Interviewer: The target is the phytocyanin domain of Arabidopsis thaliana Uclacyanin-3: ATFKVGDISGWTSNLDYTVWLTGKTFRVGDTLEFVYGLSHSVSVVDKAGYDNCDSSGATQNFADGDTKIDLTTVGTMHFLCPTFGHCKNGMKLAVPVLA

The starting design is an 86-residue minibinder: MTILEEAKIFMKNMKKLQEKTAREVRAAKSRREKRRLISKFNQTASKRMNDFMEKHKNASKKDRDFVENIFNAAFEAHMDTLTSLI

Backbone model:
Amino acid sequence: ATFKVGDISGWTSNLDYTVWLTGKTFRVGDTLEFVYGLSHSVSVVDKAGYDNCDSSGATQNFADGDTKIDLTTVGTMHFLCPTFGHCKNGMKLAVPVLA
Amino acid sequence: MTILEEAKIFMKNMKKLQEKTAREVRAAKSRREKRRLISKFNQTASKRMNDFMEKHKNASKKDRDFVENIFNAAFEAHMDTLTSLI
């Protein structure tokens, strides 16, 4: 399935993504879609980067405004917006992926 | 030099970067290139602001919070200006 991150609100700095995650199950083969304006971007980071809001070690970076990321591996994937102040204000997401 | 004095210089330099970016956006021939330039400004500015805050991690919480608030407000204004050119 494809999940639009944040549903109607999309990828934004004023949403609590732990609320968005509630009641959803993500499995290998699913896709996450991030929709956002020019003030945002998407960095795929490890847990340390996620915890510290540090995208310097990001494995992938996207800024195209409509980013689709396939979930290919069991485990937790971590995402953040590297725009100044955004991740610290909650613009980050930790997605547990099941088989 | 204090964090506040350095922040003023930083803000002037960021405004110059925004003005340079605005000129590039106006000159760009496609919407895709305009978007790329604005996204690059966002990435560069955000990195510089993060580096600034790390450099001054030992300044008082009051001063750091003040600078962060100013940085957030200025960055939003710069992005609004640049986005208006698309």

Where do they meet?

Designer: Mostly along the target's loops. The binder's second and third helices cover two hydrophobic target side chains, L38 and F84, and form hydrogen bonds to target T83 and nearby backbone. Every structure and outcome here is computed, and none is measured.

Interviewer: Each mutant is compared with the parent sequence, the best design up to that point. What does the replacement S46->T in the binder's second helix do?

Designer: The prediction is essentially unchanged. Like serine, threonine rests against target T83 and F84 and hydrogen-bonds to the F84 backbone. It keeps the hydroxyl, and its extra methyl group seems to fit. The parent sequence stays.

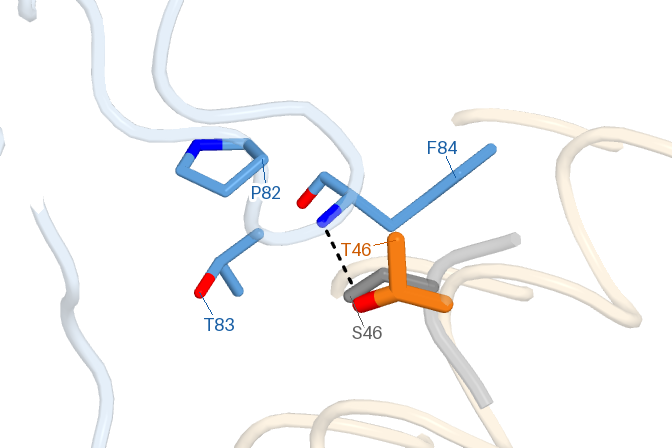
S46->T beside target P82, T83 and F84, with the old side chain gray, the new one orange and target residues blue. Only one of the repeated predictions is pictured each time, with dashes for its possible hydrogen bonds; the text goes by what most predictions agree on, which may be fewer bonds.

Interviewer: And S46->T together with N50->E?

Designer: That pair gives a predicted loss. Binder N50 only grazes target P82 and F84, whereas glutamate lies against F84. Some contacts form elsewhere, but binder N72 leaves that ring. Since S46->T alone is neutral, glutamate is the likely cause, perhaps because its charge suits a hydrophobic neighbor poorly.

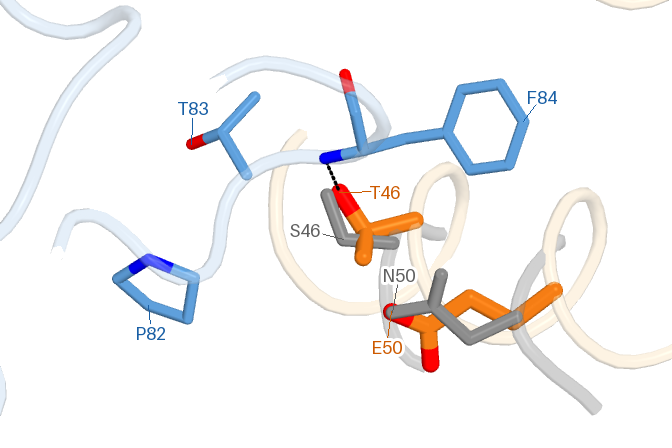
S46->T and N50->E with target P82, T83 and F84.

Interviewer: What about S39->Y with N42->S, earlier in that helix?

Designer: A loss is predicted. Tyrosine reaches target S41 and A63, but shortening binder N42 removes its hydrogen bonds to target T83 and the backbone of target L38 and S39. That may outweigh the added packing, though this mutant cannot separate the two replacements.

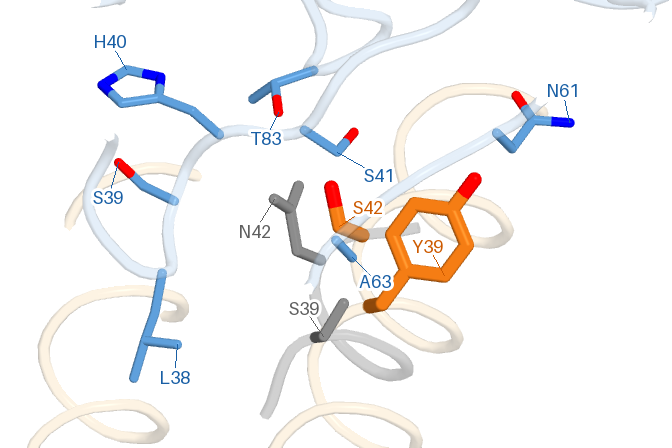
S39->Y and N42->S with target L38, S39, S41, A63 and T83.

Interviewer: How does S46->F fare?

Designer: It brings a large predicted loss. The binder can no longer be placed reliably, so there are no new contacts to read. Phenylalanine lacks serine's hydroxyl and is probably too bulky for the space beside target T83 and F84.

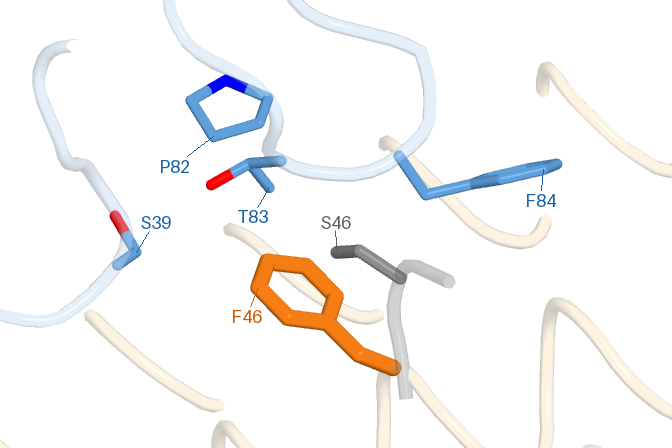
S46->F with target S39, P82, T83 and F84.

Interviewer: What happens with R35->M, also in the second helix?

Designer: The result is a predicted loss. Methionine touches target L38 as arginine does, but binder I38 and M79 lose their contact with that leucine, and binder N42 loses its hydrogen bond to the leucine's backbone. The replacement seems to loosen the surrounding patch.

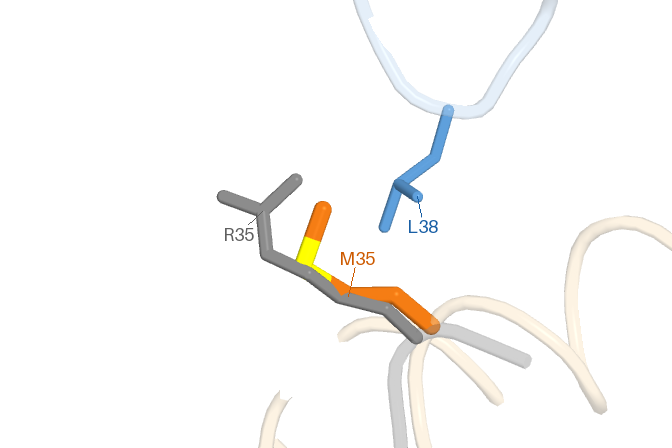
R35->M next to target L38.

Interviewer: Suppose M49->I is combined with N50->L.

Designer: The predicted loss is large, and no dependable bound arrangement emerges. In the parent sequence, binder M49 lies against target F84, with binder N50 at the fringe. Branched side chains may fit there badly, but either replacement could be responsible.

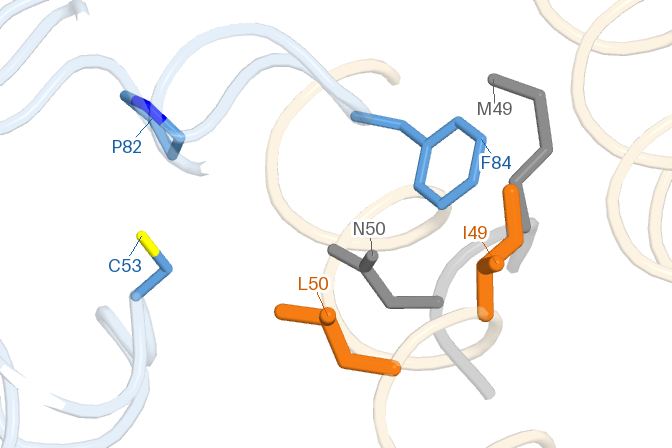
M49->I and N50->L with target C53, P82 and F84.

Interviewer: And R35->V with M49->V?

Designer: Again a large predicted loss, with the binder's placement uncertain. The original long side chains reach target L38 and F84, respectively. Valine may be too short at one position or both.

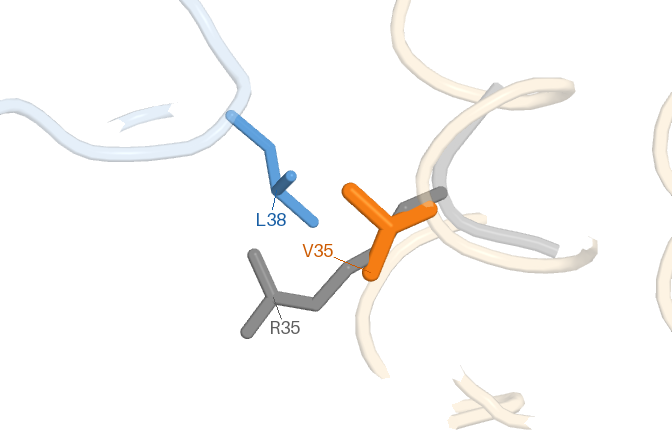
R35->V beside target L38.

Interviewer: What about N50->L with I86->E, at the binder's tail?

Designer: This mutant shows a predicted loss. Leucine makes fuller contact with target F84 than asparagine does, while glutamate, like isoleucine, only brushes target L38. The contacts don't explain the outcome, though a charge near that hydrophobic residue could be unfavorable.

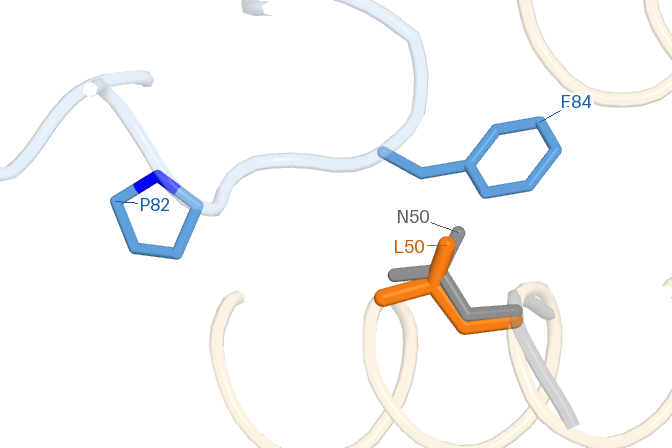
N50->L with target P82 and F84.

Interviewer: What comes of I38->V, S46->T, N72->V and I86->V together?

Designer: A predicted gain, and all four enter the parent sequence. Binder V38 keeps its contact with target L38, and binder V86 now settles against that leucine as binder M79 leaves it. Binder T46 retains the backbone hydrogen bond, and V72, in the third helix, offers target F84 a nonpolar surface in place of an amide. Better hydrophobic matching is plausible, but no single replacement can take the credit.

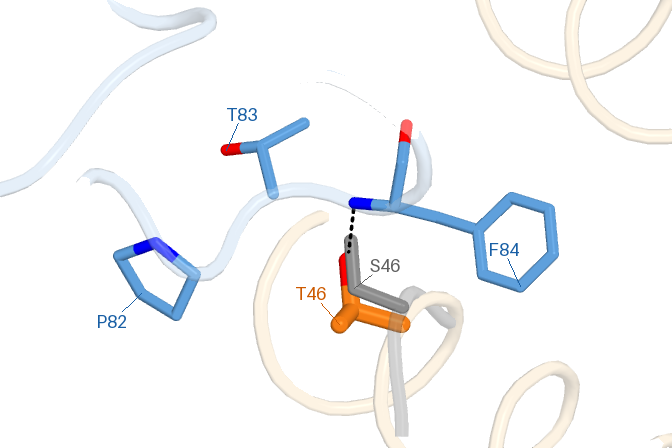
S46->T with target P82, T83 and F84.

Interviewer: On that parent sequence, what does E68->D do in the third helix?

Designer: It produces a slight predicted loss. Both acids touch target F84 and form a salt bridge with K88, on a target helix. The contacts show no clear cause, though the shorter aspartate may reach less comfortably.

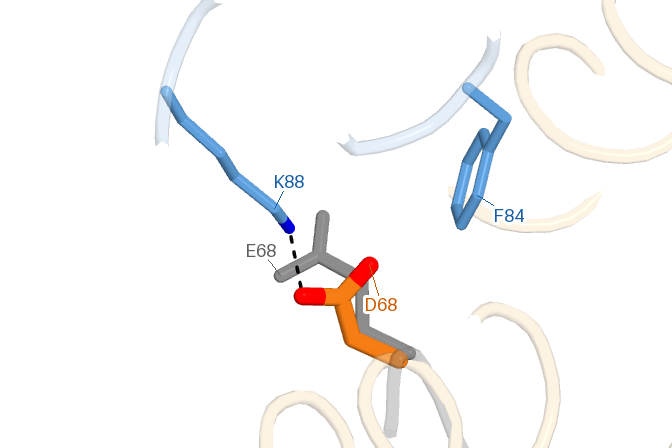
E68->D with target F84 and K88.

Interviewer: And T46->L?

Designer: A large loss is predicted, with no trustworthy model of the complex. Leucine has no hydroxyl to offer the backbone of target F84. With serine and threonine tolerated and phenylalanine also disfavored, this position appears to need a small side chain, probably one that hydrogen-bonds.

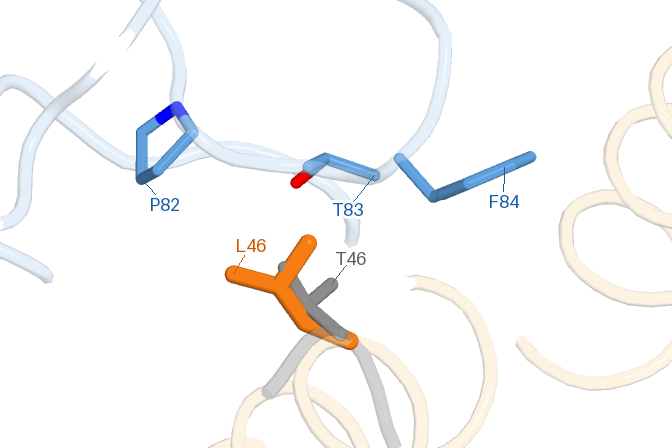
T46->L with target P82, T83 and F84.

Interviewer: What does M49->I do by itself?

Designer: It is enough for a large predicted loss, and the binding geometry becomes uncertain. Flexible, unbranched methionine can presumably mold around target F84, whereas isoleucine and valine branch close to the backbone. That fits both earlier mutants that replace binder M49.

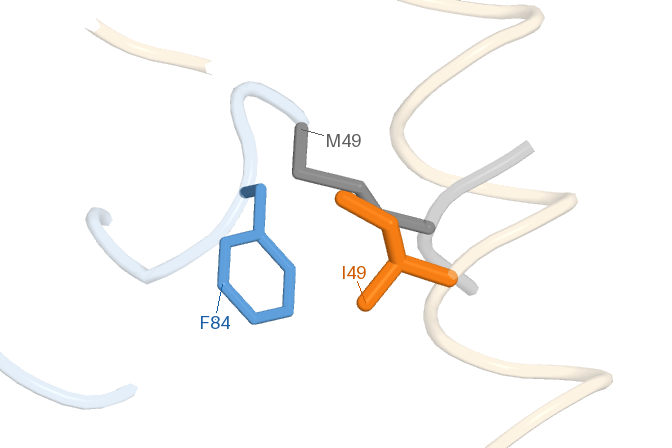
M49->I beside target F84.

Interviewer: How about T83->I, in the binder's third helix?

Designer: That yields a predicted gain and is carried forward. In the parent sequence, this threonine hardly reaches target L38. Isoleucine rests against it, probably covering more of its hydrophobic surface.

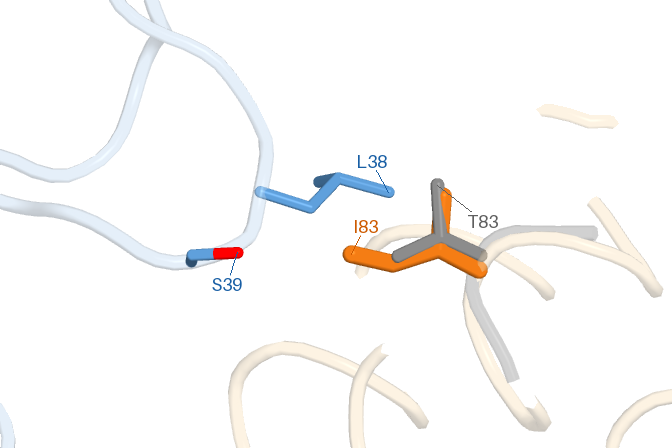
Binder T83->I with target L38 and S39.

Interviewer: What is the effect of R35->W?

Designer: The prediction stays about level, so arginine remains. Tryptophan keeps the contact with target L38, spreads over target G37, D64 and G65, and hydrogen-bonds to the backbone of target A63. A broader footprint does not necessarily improve predicted binding.

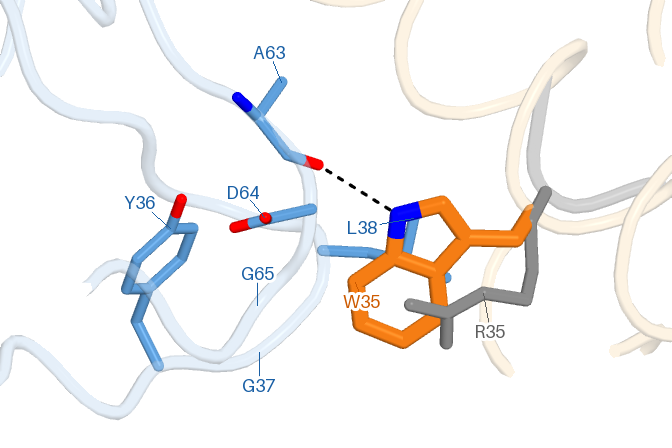
R35->W with target G37, L38, A63, D64 and G65.

Interviewer: And S60->P?

Designer: No appreciable change is predicted, and the parent sequence stands. This position lies in a binder loop, where neither serine nor proline makes lasting contact with the target.

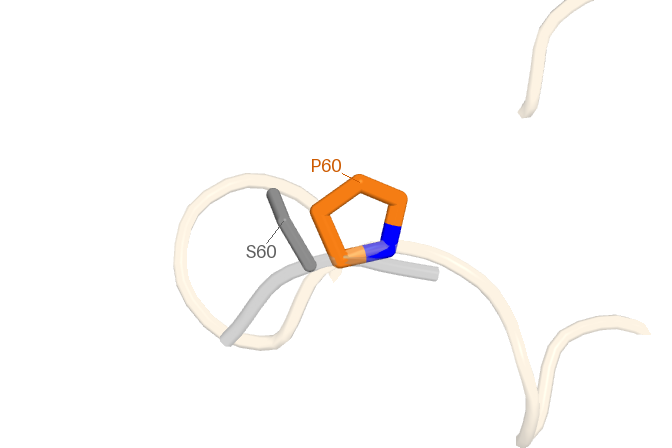
S60->P, with no target residue close enough to be drawn.

Interviewer: What about S39->I combined with the reversal I83->T?

Designer: Together they give a predicted gain and become the parent sequence. Binder S39 only skims target A63, whereas I39 lies against target L38. The restored binder T83 largely lets go of that leucine. This mutant differs from the earlier four-replacement parent sequence only by S39->I, so that replacement earns the credit, probably by covering the leucine from the second helix.

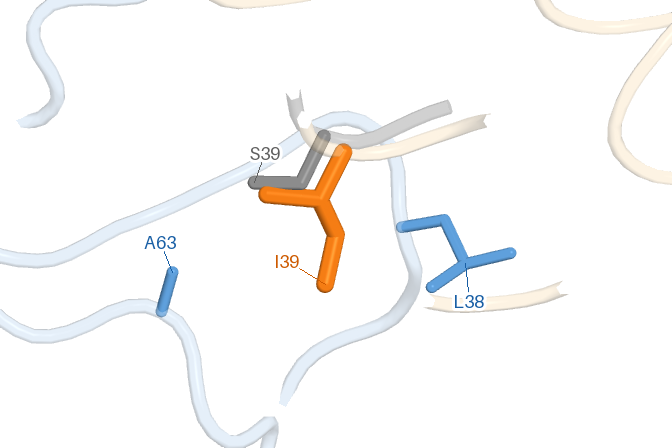
Binder S39->I with target L38 and A63.

Interviewer: How does F75->H in the third helix fare?

Designer: It comes out as a predicted gain and is kept. Phenylalanine presses on target T83, while histidine scarcely meets it, and binder N42 loses its hydrogen bond to the backbone of target L38. Those contacts don't account for the gain. A smaller, more polar ring might suit the threonine's surroundings, but that is conjecture.

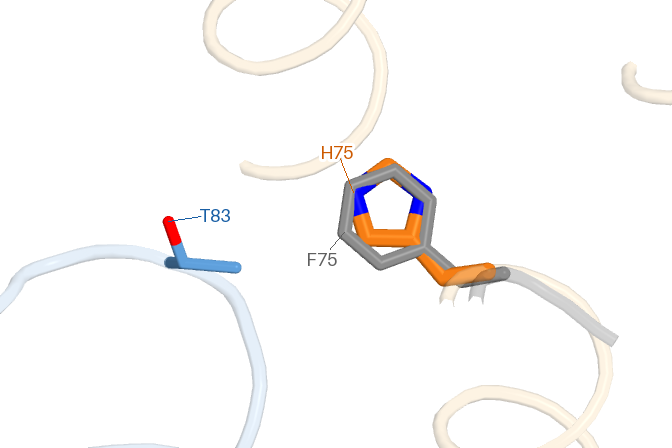
F75->H beside target T83.

Interviewer: Which design is best overall?

Designer: That mutant, with a large predicted gain over the start and a confidently modelled interface. It carries I38->V, S39->I, S46->T, N72->V, F75->H and I86->V.

Its sequence is: MTILEEAKIFMKNMKKLQEKTAREVRAAKSRREKRRLVIKFNQTATKRMNDFMEKHKNASKKDRDFVENIFVAAHEAHMDTLTSLV

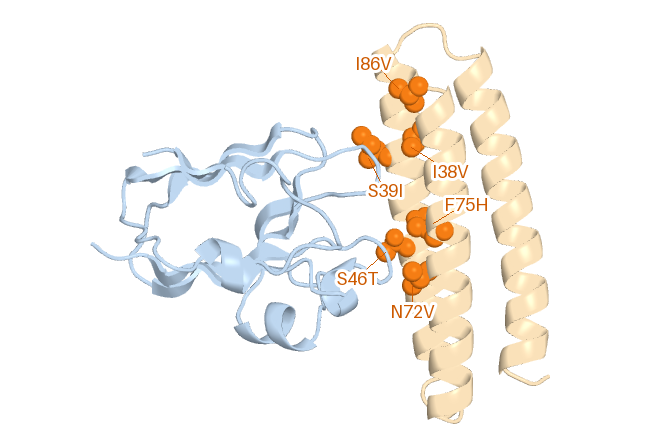
The whole final complex, with the target pale blue, the binder pale orange and side chains that differ from the start as orange spheres.

Interviewer: So what does this target want from a binder?

Designer: The predictions favor two largely hydrophobic patches with hydrogen bonds between them. Target F84 is surrounded by binder M49, M53, F71 and V72, with N50 alongside, and position 49 prefers flexible methionine. Target L38 is covered by binder V38, I39 and V86, together with R35, where tryptophan does about as well and methionine does worse.

Between the patches, the favored binder keeps N42, whose amide bonds to target T83 and the backbone of target S39, and a small hydroxyl residue at 46 for the backbone of target F84. Glutamate at binder position 68 pairs with target K88 and is slightly preferred to aspartate, and histidine is preferred to phenylalanine at binder position 75.

On the binder, the predictions argue most strongly against bulk at 46 and branching near the backbone at 49, and more tentatively against a negative charge at 50 or a shorter side chain at 42.